The target is the bacterial protein DsrD: MGTPTVDQVAEAMLELVTVTKGKKNLKAPDLKKAMFEKFGEENIDKKMCKLAIRQLIDGGQCIYSYFGGSYITLPPEEGEEG

The starting binder is a nanobody of 118 residues: QLQLVESGGGLVQAGGSLRLSCTASGSILVAGWFRQGPGKEREFVASISWSSGYTYYADSVKGRFTISRDNAKNTLYLQMNSLKSEDTAVYYCAAIARYSRSGRYDHWGKGTRVTVSS

The site centres on a helical stretch of DsrD that includes E11, L14, E15, L16, T18 and V19. Around it lie the target's helical M35 and K38, a loop carrying K21, K23 and K24, and an acidic tail around E77. Nothing here is measured in a lab: the structures and the outcomes both come from computer prediction.

Each design makes one swap in the template, the best binder so far. Swaps are always in the nanobody, whose residues are numbered straight along the chain rather than by an antibody scheme.

The first design, Y56D, replaces a tyrosine that rests against the target's K23. Predicted affinity falls. The aspartate forms a salt bridge with K23, but the packing goes, as does the hydrogen bond from binder S47 to the backbone of target V19. A charge pair seems a poor trade for the ring.

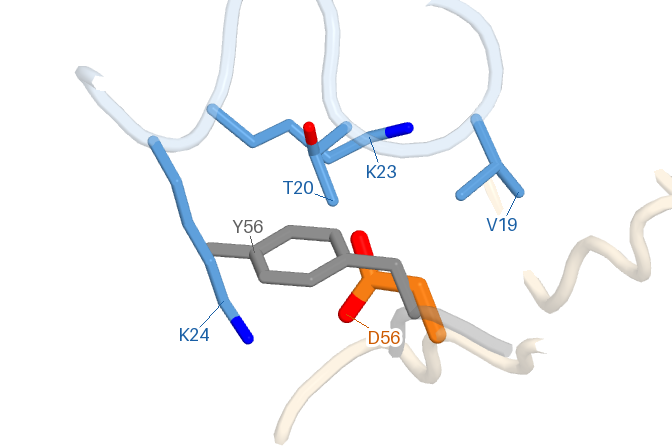
Y56D beside target V19, K23 and K24, with the old side chain gray, the new one orange and target residues blue. Here and below, any dashes link polar atoms that lie close in one sampled model; the text follows the consensus of the predictions, so the two can differ.

Y54L puts leucine in place of a tyrosine that touches target L16. The swap is predicted to be severely damaging. The nanobody no longer settles into a reliable position, so there are no new contacts to read. Perhaps a shorter, branched side chain cannot cover the surface that a flat ring does.

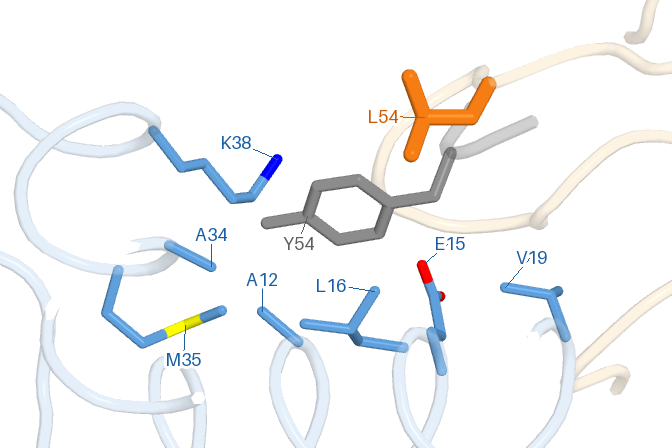
Y54L with target E15, L16 and M35.

Binder S47 hydrogen-bonds to the backbone of target V19, and S47M turns it into methionine. Predicted affinity falls sharply, and no trustworthy complex emerges. Methionine lacks the hydroxyl and needs much more room, either of which could be responsible.

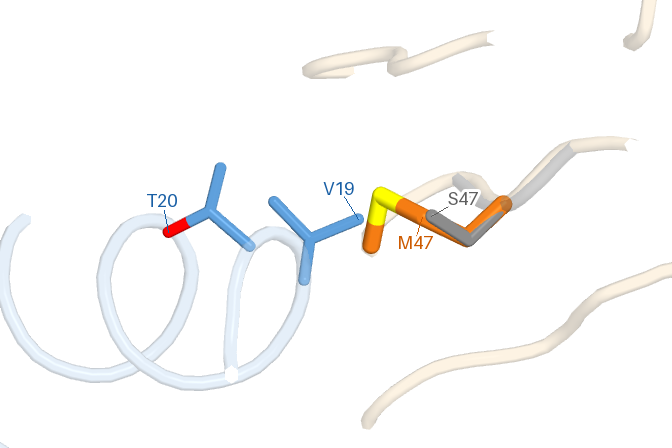
S47M, overlaid on the template's pose, near target V19 and T20.

S49L changes a serine that hydrogen-bonds to target E15 and lies against both E15 and V19. The result is a steep fall in predicted affinity. The binding geometry becomes uncertain, plausibly because leucine pushes nonpolar bulk against a carboxylate while taking away its partner.

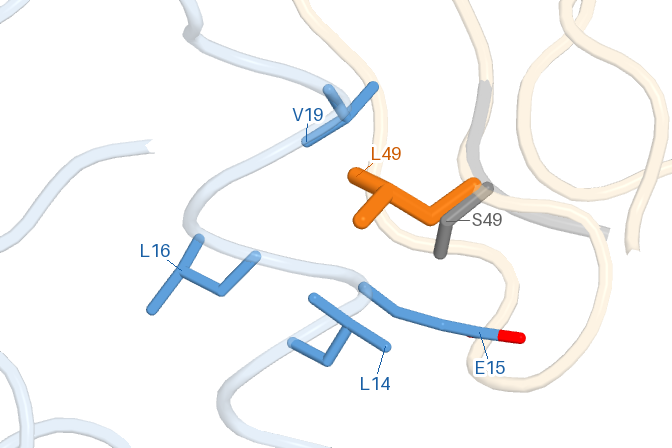
S49L, overlaid on the template's pose, near target E15 and V19.

Y54F removes just the hydroxyl from the tyrosine on target L16. Predicted affinity rises, and this design becomes the template. The phenylalanine keeps L16 and also packs against target E15 and M35. Taken with the leucine result, this suggests that the patch favors an aromatic ring, preferably one without a polar tip that is costly to bury.

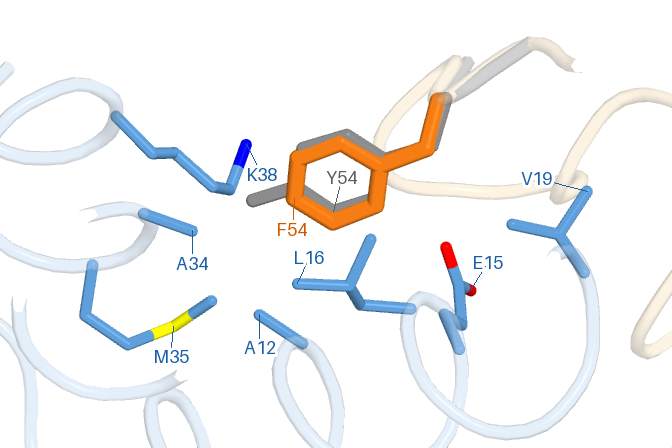
Y54F among target E15, L16 and M35.

Binder S52 hydrogen-bonds to target E15 through both backbone and side chain, and leans on target K38. S52D makes it an aspartate, which is predicted to be highly damaging. A salt bridge to K38 forms, but the new negative charge sits close to E15. The nanobody shifts, gaining some contacts while its L29 leaves target T18 and its F44 leaves target K23. Repulsion from E15 probably outweighs the attraction to K38.

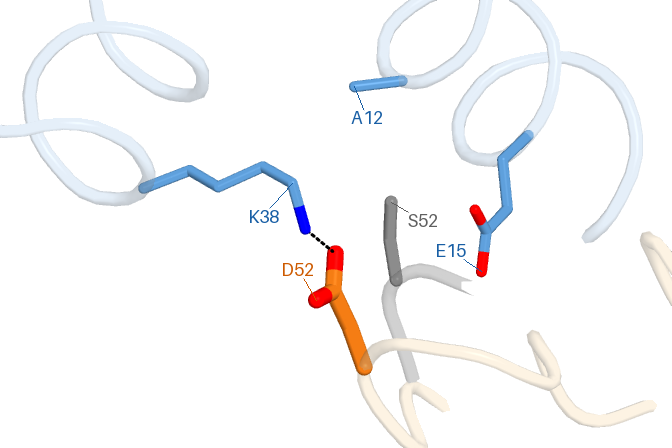
S52D with target A12, E15 and K38.

S49K installs lysine where serine touches and hydrogen-bonds to target E15. Predicted affinity falls a long way, with no dependable placement of the nanobody. Lysine could in principle pair with glutamate, but both it and leucine fare badly here, hinting that only a small side chain fits.

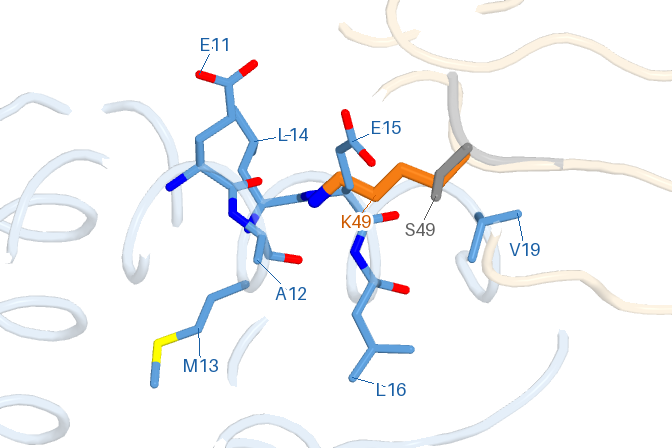
S49K, overlaid on the template's pose, near target E11, E15 and V19.

L29A trims a leucine that lies across target L14 and T18. The cost in predicted affinity is large. Alanine makes no lasting contact with DsrD, and binder R98 loses its salt bridge to target E15. A methyl group is apparently too short to reach the helix.

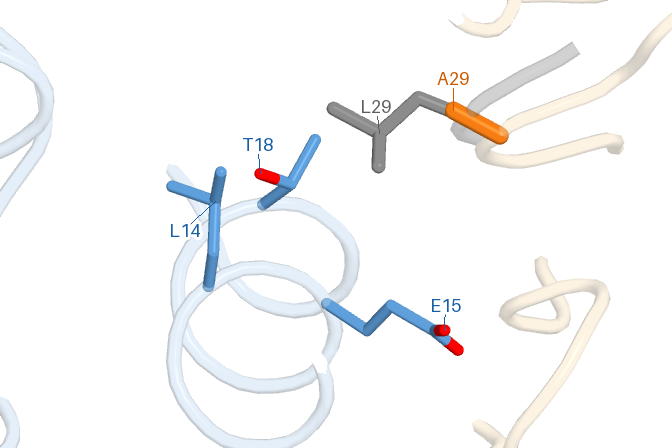
L29A opposite target L14, E15 and T18.

R98F exchanges an arginine, salt-bridged to target E11 and E15, for phenylalanine. This is predicted to be damaging. The ring only grazes E11, and a hydrogen bond from binder S51 to E15 disappears. These acidic residues likely prefer a positive neighbour to a greasy one.

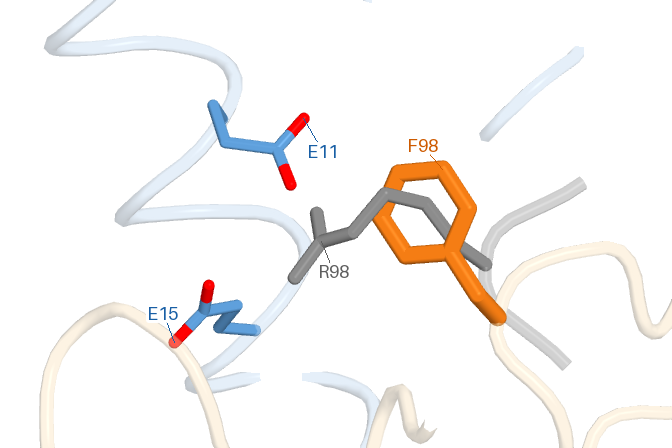
R98F beside target E11 and E15.

L29F returns to the leucine on target L14 and T18 and makes it aromatic. Predicted affinity rises, so L29F joins Y54F in the template. The ring covers target E15 as well as L14 and T18, and binder Y56 picks up packing against target T20 and K24. Broader packing seems to repay two losses at E15: the salt bridge from binder R98 and the side-chain hydrogen bond from binder S51.

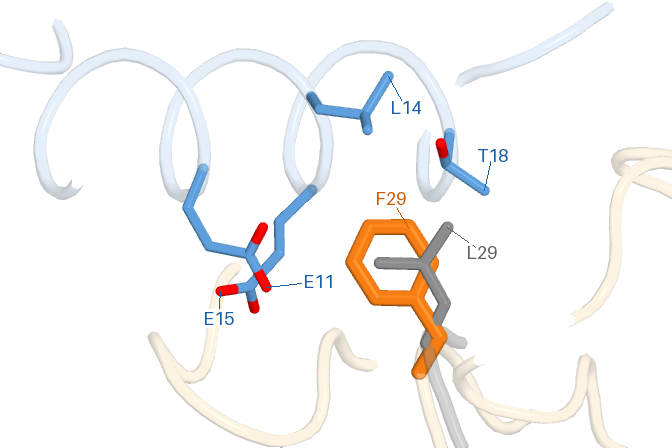
L29F with target L14, E15 and T18.

S51I alters a serine that now bonds to target E15 through its backbone alone. The swap is predicted to be tolerated, with about the same result as the template, and is not kept. Isoleucine retains the backbone bond, and the backbone of binder W50 also bonds to E15. A main-chain interaction can survive a new side chain, which probably explains the indifference.

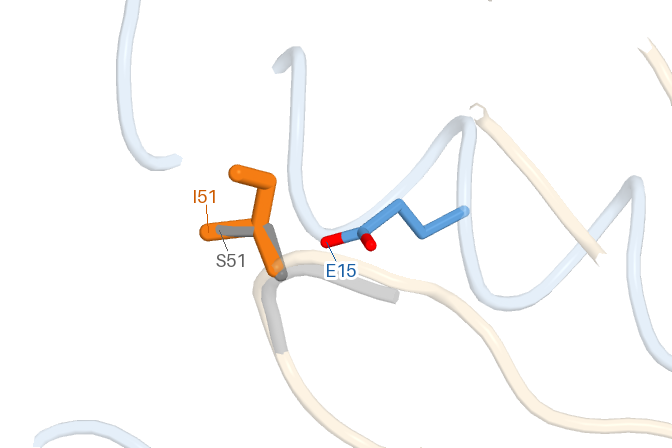
S51I next to target E15.

S52G strips the side chain from the serine that hydrogen-bonds to target E15 and touches target K38. Predicted affinity falls. Glycine's backbone bonds to both residues, but the hydroxyl's bond and the packing on K38 are gone. Alongside the aspartate result, this points to a preference for a small, neutral hydrogen-bond donor.

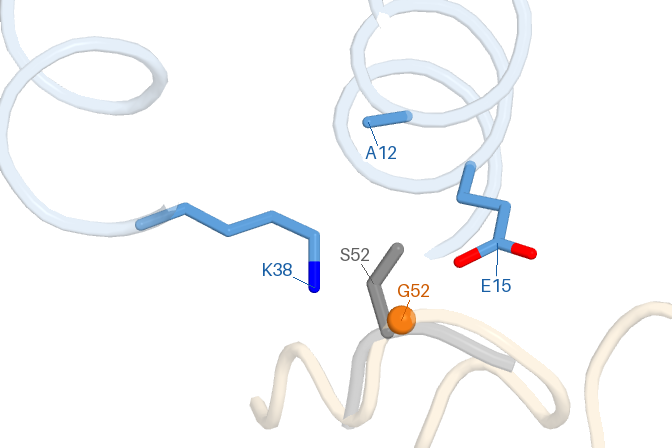
S52G near target A12, E15 and K38.

D106L replaces an aspartate that has no consistent contact with DsrD. It is predicted to be advantageous and is carried into the template. Leucine makes no consistent contact either, but the backbone of binder G103 now hydrogen-bonds to target K21 and E77. The effect may be indirect, through the shape of the nanobody's loop or the removal of a negative charge from a binder facing an acidic tail.

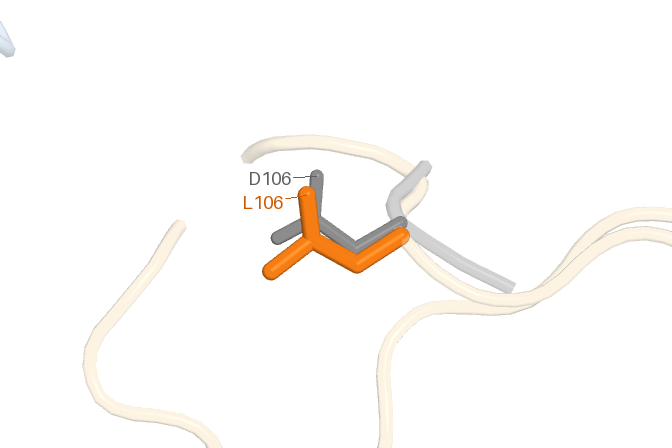
D106L, with no target residue near enough to be drawn.

S51I comes up again on the updated template, where the serine's backbone still bonds to target E15. Predicted affinity is essentially unchanged, and serine stays. As before, the bond survives and binder W50 adds its own to E15, so an extra hydrogen bond need not mean a better design.

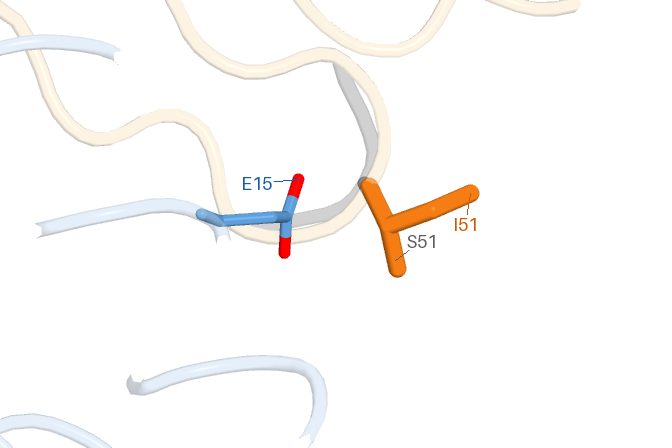
S51I in the updated template, with target E15.

By now binder Y56 packs against target T20, K23 and K24 and hydrogen-bonds to the K23 backbone. With Y56R, predicted affinity falls heavily. Arginine touches target V19 and K23 but gives up the rest, while binder F44 loses K23 and binder S102 loses its bond to target E77. Both charges tried here do worse than tyrosine, so the ring probably matters, and the nearby lysines may also repel arginine.

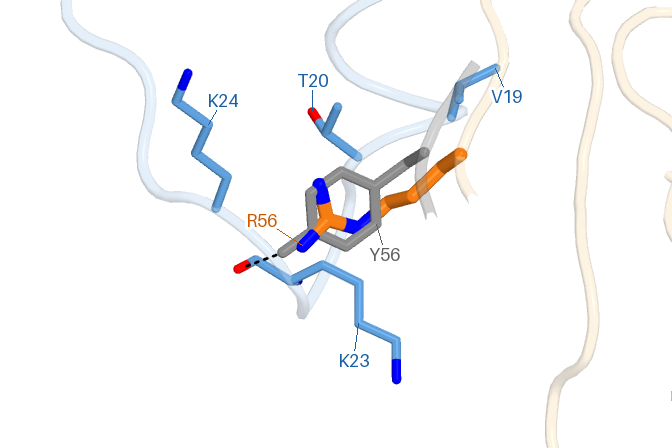
Y56R among target V19, T20, K23 and K24.

I96L moves the branch point of a side chain that only brushes target T18. The swap is predicted to be damaging. Leucine touches T18 just as lightly, so that contact does not explain it. Binder Y99 gains contacts with target L14 and Q61, while binder S102 and G103 lose their bonds to target E77, and G103 its bond to target K21. The loop may be rearranging unfavorably.

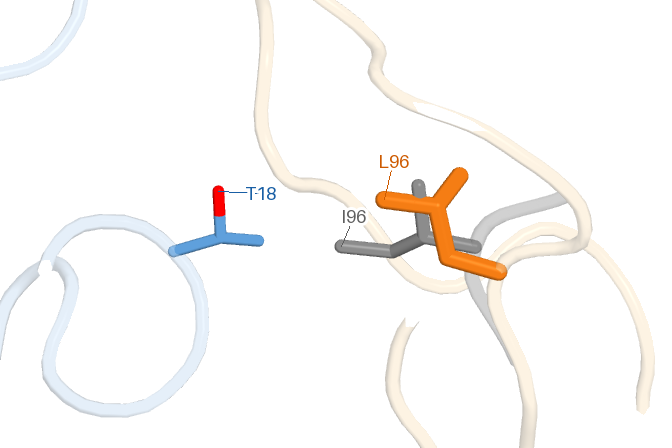
I96L near target T18.

F54W enlarges the ring that sits among target A12, E15, L16, M35 and K38. A large fall in predicted affinity follows. Tryptophan touches the same residues, while binder S52 loses its packing on K38 and binder S49 gains some on target V19. These changes hardly explain so big a drop, though the larger ring may fit awkwardly.

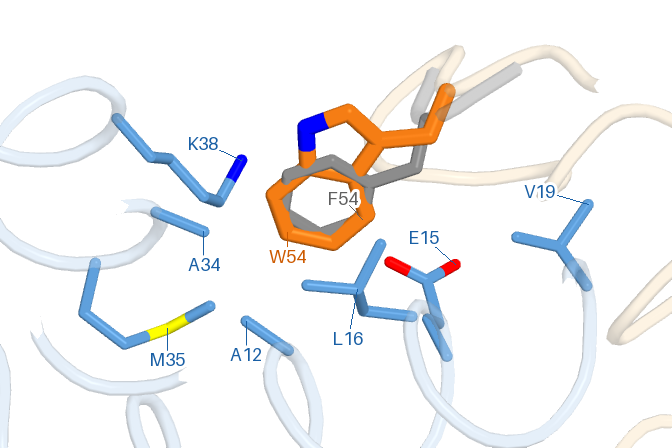
F54W with target A12, E15, L16, M35 and K38.

The best design overall is L29F+Y54F+D106L, with predicted affinity far above the start: QLQLVESGGGLVQAGGSLRLSCTASGSIFVAGWFRQGPGKEREFVASISWSSGFTYYADSVKGRFTISRDNAKNTLYLQMNSLKSEDTAVYYCAAIARYSRSGRYLHWGKGTRVTVSS

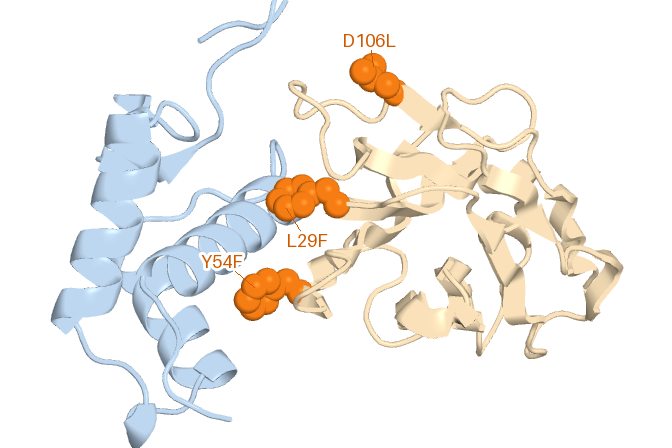
The final complex, with DsrD pale blue, the nanobody pale orange and the side chains of L29F+Y54F+D106L as orange spheres.

The predictions favor a binder that lays well-sized aromatic rings against DsrD. Phenylalanine at binder position 29 covers target L14, E15 and T18, phenylalanine at 54 suits the patch around target L16 and M35, and tyrosine at 56 lies along the lysine-rich loop. Small polar residues complete the core: serine at binder position 47 bonds to the backbone of target V19, and serines at 49 and 52 bond to target E15. Binder position 51 works through its backbone and accepts isoleucine.

They also favor keeping binder R98 opposite target E11, and keeping binder S102, G103 and R104 against the acidic tail, where R104 forms salt bridges with target E77 and E80. Isoleucine at binder position 96 and leucine at 106 appear to support that loop with little or no contact of their own.

On the binder, the predictions argue against bulk at 47 or 49, aspartate or glycine at 52, alanine at 29, leucine or tryptophan at 54, and trading the ring at 56 for a charge, even one that offers a salt bridge.